A binder for this site on the ribonuclease VapC, from a Betaproteobacteria bacterium, had to cope with mixed chemistry. Arginines lined one helix and the loop after it, a second helix carried acidic side chains, and hydrophobic residues lay between them. The binder was a nanobody, numbered here sequentially along its chain, as is the target. All structures and outcomes described were computed, and none was measured experimentally.

Target sequence: MPGELVVDSGFLIGLFDETDPLHSRCRDFLRDYRGRFLTTEAVLTEALALLSHVQQSRCLDWLGDAAQAGLLIVDREPVDFRAVEKLARKYADQPMDFADASVVLLAHRSGIREILTADRRDFAVYRISGRTRFIDILAGDQ

Starting nanobody: EVQLVESGGGVVQPGGSLRLSCVASRIPIRLRIVAWYRQTPGNQRDWLATIDFDDITTYADSVKGRFTVSRDNAKNTVYLQMNSLRPEDTALYYCRDLNTLYWGQGTLVTVSS

Predicted structure:
Amino acid sequence: MPGELVVDSGFLIGLFDETDPLHSRCRDFLRDYRGRFLTTEAVLTEALALLSHVQQSRCLDWLGDAAQAGLLIVDREPVDFRAVEKLARKYADQPMDFADASVVLLAHRSGIREILTADRRDFAVYRISGRTRFIDILAGDQ
Amino acid sequence: EVQLVESGGGVVQPGGSLRLSCVASRIPIRLRIVAWYRQTPGNQRDWLATIDFDDITTYADSVKGRFTVSRDNAKNTVYLQMNSLRPEDTALYYCRDLNTLYWGQGTLVTVSS
């Protein structure tokens, strides 16, 4: 297992929504993983917006503890809007939302290719740099 | 399913000491990040201390110098040693593996004369 990996909103939703089809997989992954998680504020905003009030409270409680303990690292770099726009143009045929773009840019800056995502089709298409592909951790090939 | 069980709570006089245990029964506690919390009725849980992958500990200001976290991998246990206890330390105490979303039942500590 890698020591650091990138997390999109689908993983967080899967963790905190017990009715999500990926809930058990996300829970089991969290239980067994011994590294750190990286994410962006755009991802957090999207995930929290899709959770119920009770789920949001539990998610925020965990996020606070995880961030304090160094288990979760939230990207602090200013948004490069020109880079986001270039990605949106590049992937016009597989539309990229702002949270997706933030994850691609984070992976590029960090050199981390491993991702926890519920959106396997989109991230199979996106490239971090040139021909560099994401490694889909929840695909079960880990 | 509950992965960590808290124990060791009880009644103690002010100035006394108590050691709480956080025992894992079905998951190796080795290399896990474990945090201790306490809760009084009507309030949110307060973070107290964390022990990370490398056994590096951090503490809330309210308990620094009085509380110590340690890990014993052979017993699959994390301890919270509480010294110089005060009535304000009276609470339900929890440990949590930050790699899970579970909360245990907690163990009650009462500091009273």

Each variant was built on and compared with the best design so far, called the template.

The first variant was R96→Y in CDR3, where the arginine formed salt bridges with the target's D61 and D65. It ranked worse and was set aside. The prediction gave no reliable placement for it, perhaps because the starting interface leaned on those charge pairs.

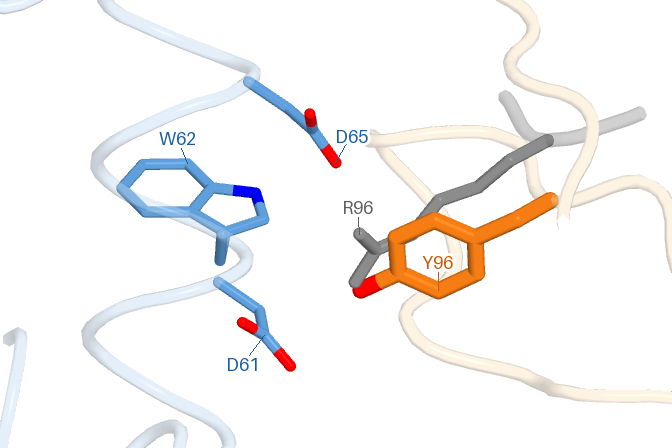
R96→Y beside the target's D61, W62 and D65, with the old side chain in gray, the new one in orange and target residues in blue. Here and below, any dashes link polar atoms that lie close in one sampled model; the text follows the consensus of the predictions, so the two can differ.

The second variant combined R96→Y with T50→Y in CDR2 and L101→F in CDR3. T50 only grazed the target's A69, while L101 rested on its L15, F16, L30 and W62. This combination came out ahead in the prediction and became the template. Y50 hydrogen-bonded to the side chain and backbone of target D65 and lay against D65, Q68 and A69. F101 traded target L15 for R27, Y96 made little contact, and binder T100 now met target R31. The new aromatic contacts may have offset the lost salt bridges, but no single replacement can be credited.

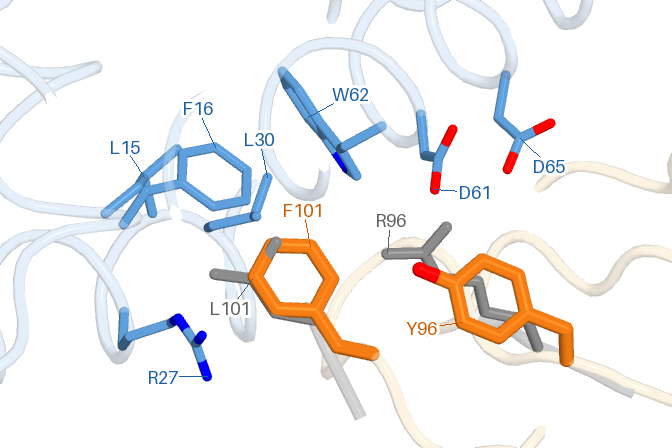
L101→F and R96→Y among target residues including F16, L30, W62 and D65.

Next came F53→L in CDR2, where the ring lay against target R34. The variant was expected to be a much weaker binder and was dropped. Its position on the target was uncertain. A flat ring can stack along an arginine, which branched leucine probably did less well.

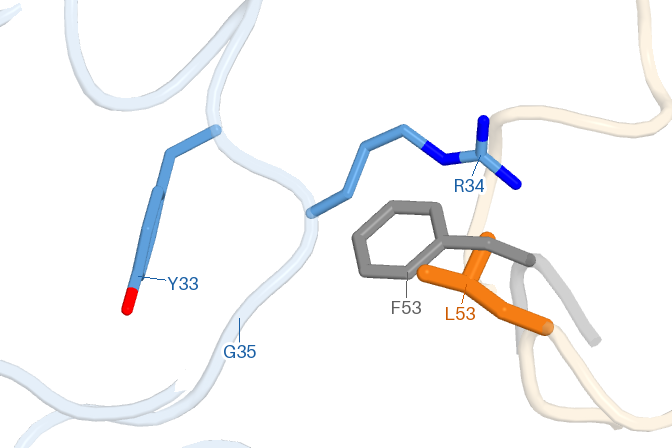
F53→L near the target's Y33, R34 and G35.

F53→W was then tried with T58→Q and L98→Y. Besides F53's contact with target R34, these involved T58's light touch on target Q68, and CDR3 residue L98, which sat against target D65 and hydrogen-bonded through its backbone to W62. The trio ranked far worse and was discarded. No dependable complex emerged; all three side chains had grown, so crowding was possible, though its source was unclear.

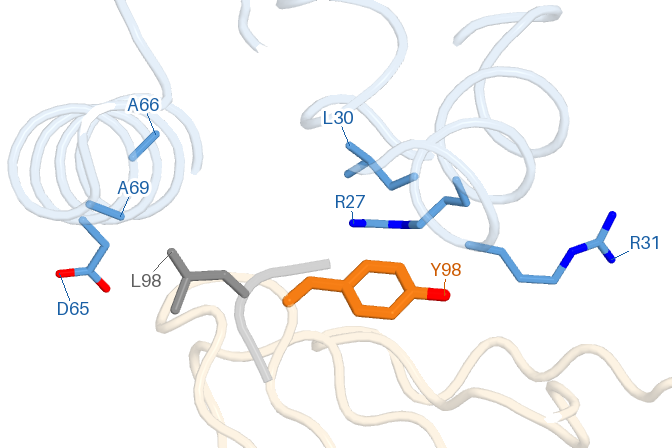
L98→Y with target residues including L30, D65, A66 and A69.

In CDR1, R32→Q replaced an arginine that lay against target R31 and hydrogen-bonded to its backbone. This was predicted to be beneficial, and the template was updated. Glutamine kept the hydrogen bond, binder I27 gained contact with target R31, and F53 added a backbone hydrogen bond to target R34 and contact with G35. Y50 lost its bond to the backbone of target D65. Removing a positive charge beside the target's arginines likely eased repulsion.

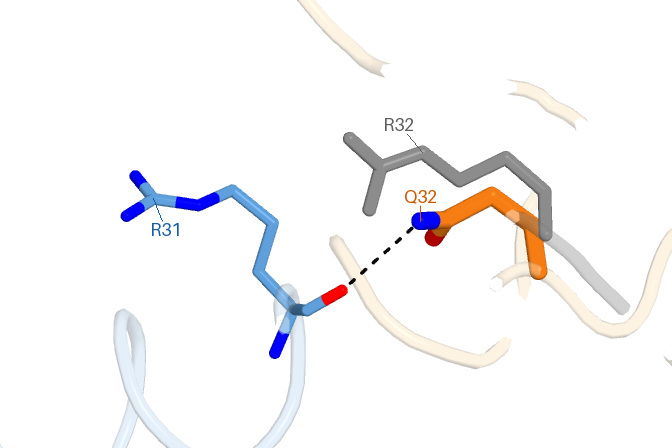
R32→Q next to target R31.

The following variant carried Y50→W, D52→P and D54→S, all in CDR2. Y50 hydrogen-bonded to target D65, D52 formed a salt bridge with target R36, and D54 paired with both R34 and R36. Together they were predicted to diminish binding sharply and were not kept. W50 still covered the helix but bonded to target Q68 instead, P52 merely brushed A69, and S54 had no lasting contact. L98 gained packing while F53 and N99 lost some. The missing salt bridges were a plausible cause, though the replacements could not be separated.

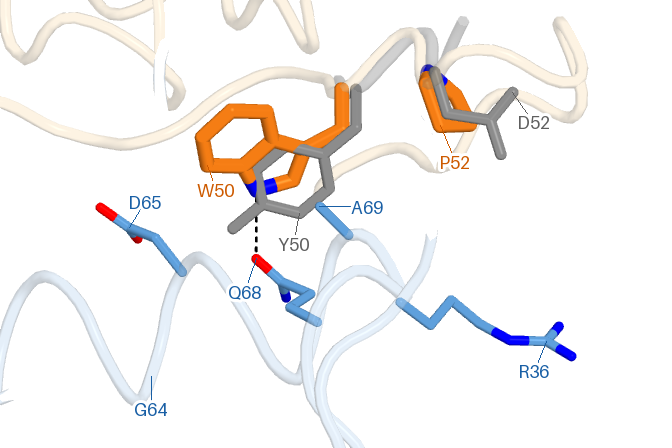
Y50→W and D52→P with the target's R36, D65, Q68 and A69.

R30→D reversed the charge of a CDR1 residue that scarcely reached target R34. It was predicted to be neutral, so the template retained arginine. Aspartate made equally little contact, suggesting that this position was too peripheral for charge to matter much.

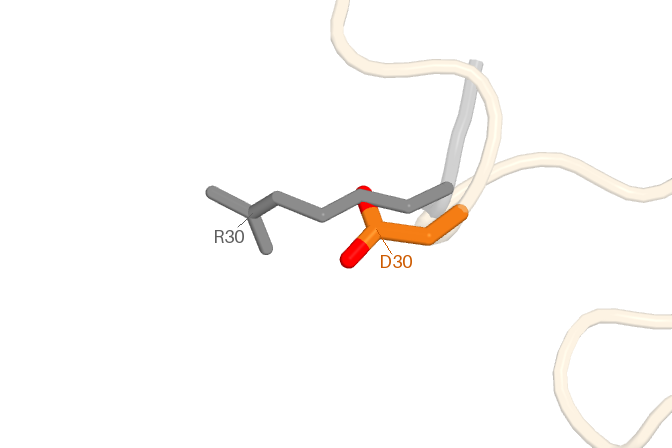
R30→D, with no target residue close enough to be drawn.

Q32→Y, N99→K and F101→R were introduced together. Q32 bonded to the backbone of target R31. N99, in CDR3, lay against target L30 and hydrogen-bonded to the backbones of L30 and R31, while F101 covered the target's F16, R27, L30 and W62. The variant came out far behind in the prediction and was abandoned. It could not be placed reliably. Two new positive charges near target arginines, one of them on a largely hydrophobic patch, may have contributed.

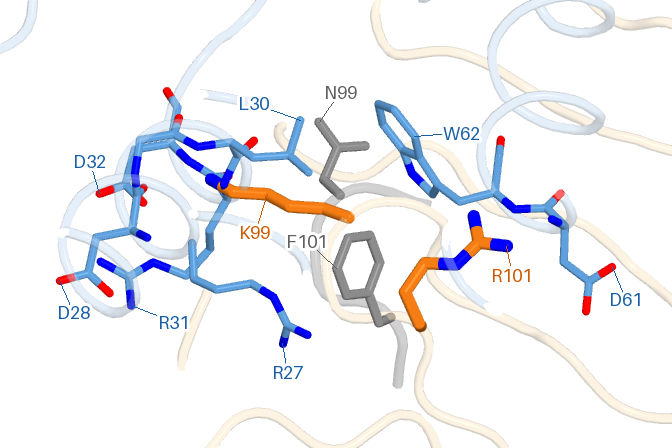
F101→R and N99→K laid onto the earlier design's pose, near target R27, L30, R31 and W62.

N99→L, on its own, changed the asparagine that bonded to the backbones of target L30 and R31. It ranked far worse, leaving the template as it was. No trustworthy pose was found. Leucine is similar in size but has no amide, so the position probably needed a side chain that could donate a hydrogen bond to the target's backbone.

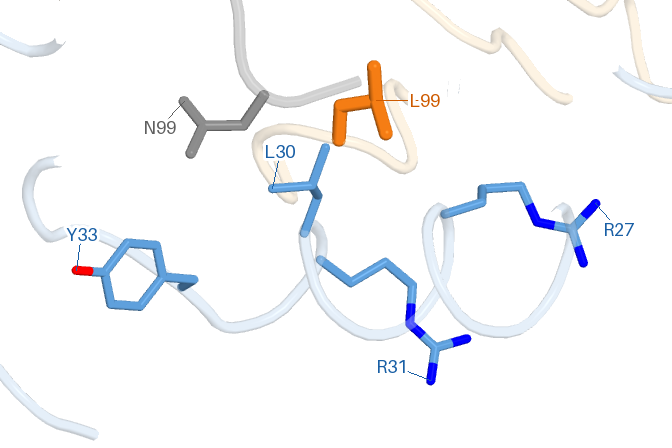
N99→L beside the target's L30, R31 and Y33.

Y50→F removed the hydroxyl from the ring that bonded to target D65 and covered D65, Q68 and A69. The result was expected to be a weaker binder, and tyrosine stayed. Phenylalanine preserved the packing but not the hydrogen bond, which pointed to a real contribution from the hydroxyl.

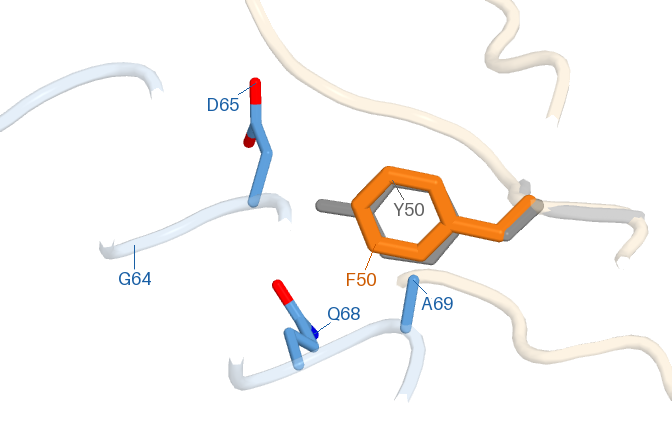
Y50→F against target D65, Q68 and A69.

F53→Y added a hydroxyl to the ring lying on target R34 and G35, at a residue whose backbone bonded to R34. The replacement was predicted to boost binding and entered the template. Y53 kept those contacts, hydrogen-bonded to the backbones of target Y33 and G35, and reached L71. The hydroxyl apparently found polar partners in the loop without giving up the fit of the ring.

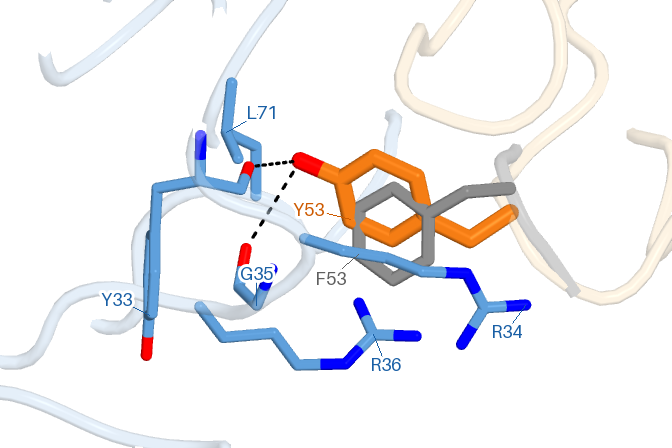
F53→Y with the target's Y33, R34, G35 and L71.

D54→T replaced an aspartate that, in this template, formed a salt bridge with target R34. It was predicted to be strongly deleterious and was not adopted. Threonine made no steady contact. D52 also lost its salt bridge with target R36, Y53 altered its bonding to R34, and N99 no longer lay against target L30. The negative charge seemed to help hold CDR2 against the basic loop.

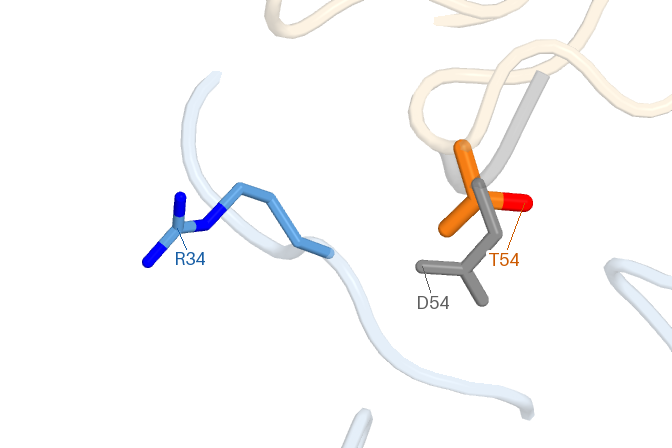
D54→T near target R34.

Another variant joined R30→L, Y53→V and N99→D. R30 had little contact, Y53 was engaged with the target's Y33 to G35 loop and L71, and N99 bonded to the backbones of target L30 and R31. It ranked far worse and went no further. The binding mode was left unresolved. Valine lacks a ring and aspartate lacks a side-chain hydrogen-bond donor, so either could have been responsible.

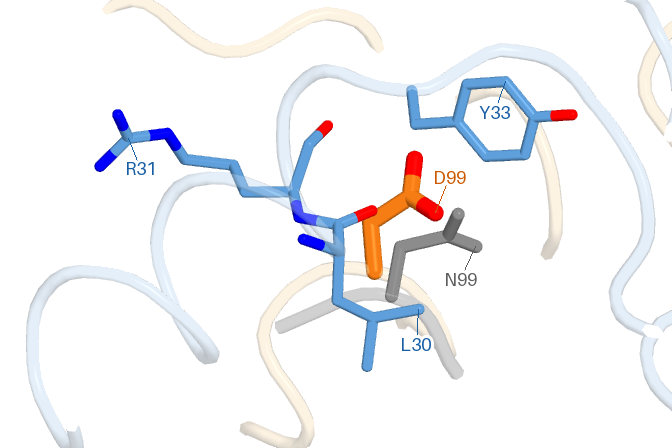
N99→D laid onto the earlier design's pose, beside target L30, R31 and Y33.

Y50→L exchanged the tyrosine on target D65, Q68 and A69 for an aliphatic residue. The variant was expected to be a far weaker binder and was set aside. It had no well-defined pose. Since phenylalanine had cost less, the ring probably mattered in addition to the hydroxyl.

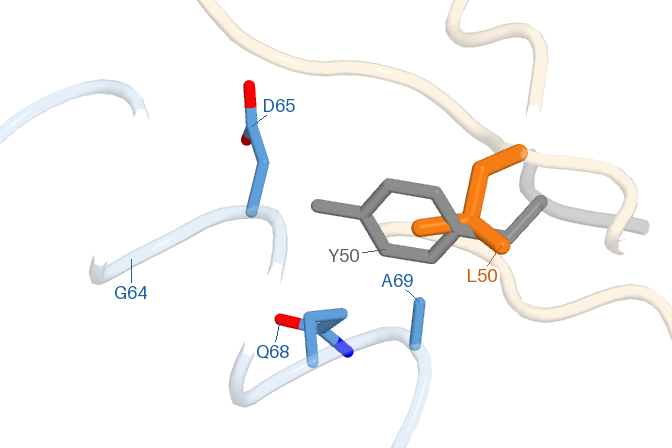
Y50→L facing the target's D65, Q68 and A69.

N99→Q lengthened by one carbon the amide side chain at target L30 and R31. It came out behind in the prediction, and asparagine remained. Glutamine kept the local contacts and added a bond to the backbone of target Y33, but CDR2 lost both salt bridges and Y53's backbone bond to target R34. The extra length may have shifted the binder enough to disturb those distant contacts.

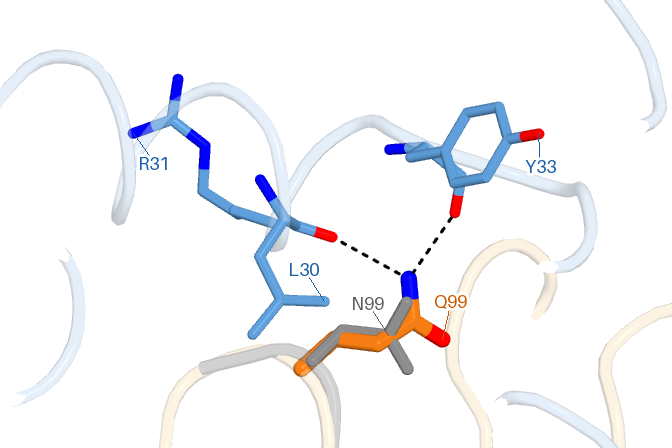
N99→Q with target L30, R31 and Y33.

L98→F enlarged the residue that lay against target D65 and bonded through its backbone to W62. This was predicted to diminish binding greatly, and leucine was retained. The prediction settled on no clear complex. As the earlier variant containing L98→Y had also fared poorly, there may have been too little room for a ring.

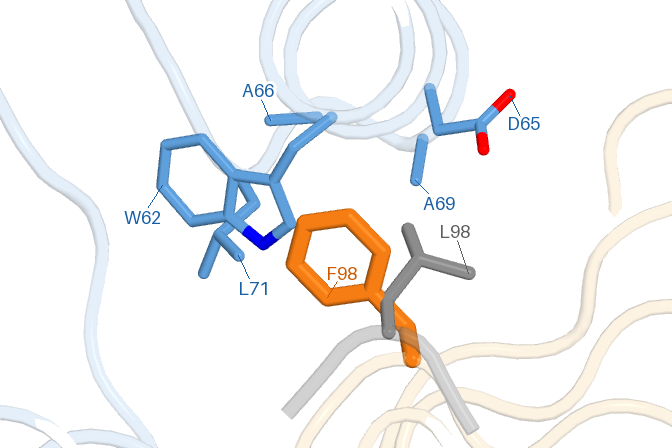
L98→F among the target's W62, D65, A66, A69 and L71.

The best design overall carried R32→Q, T50→Y, F53→Y, R96→Y and L101→F. It ranked far better than the starting nanobody, and its interface was predicted with confidence.

Final nanobody: EVQLVESGGGVVQPGGSLRLSCVASRIPIRLQIVAWYRQTPGNQRDWLAYIDYDDITTYADSVKGRFTVSRDNAKNTVYLQMNSLRPEDTALYYCYDLNTFYWGQGTLVTVSS

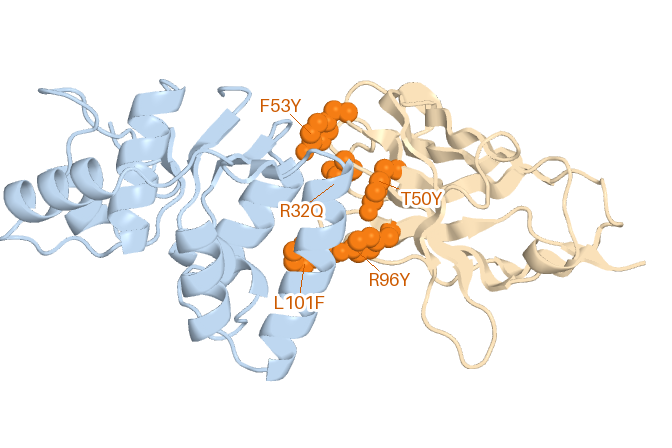
The whole final complex, with the target in pale blue, the binder in pale orange and side chains that differ from the start as orange spheres.

For this target, the predictions favored tyrosine at binder positions 50 and 53, each combining ring packing with hydrogen bonds, the first at target D65 and the second along the Y33 to G35 loop. They favored an acidic residue at 54 facing target R34, accompanied by D52 facing R36, and neutral glutamine over arginine at 32. In CDR3 they preferred leucine at 98 and the short amide of asparagine at 99. F101 covered the target's hydrophobic patch, though its own contribution was never isolated, and Y96 was favored only alongside Y50 and F101. Position 30 tolerated either charge. The changes they disfavored were aliphatic side chains at 50 or 53, loss of the charge at 54, a ring at 98, and a nonpolar or longer side chain at 99.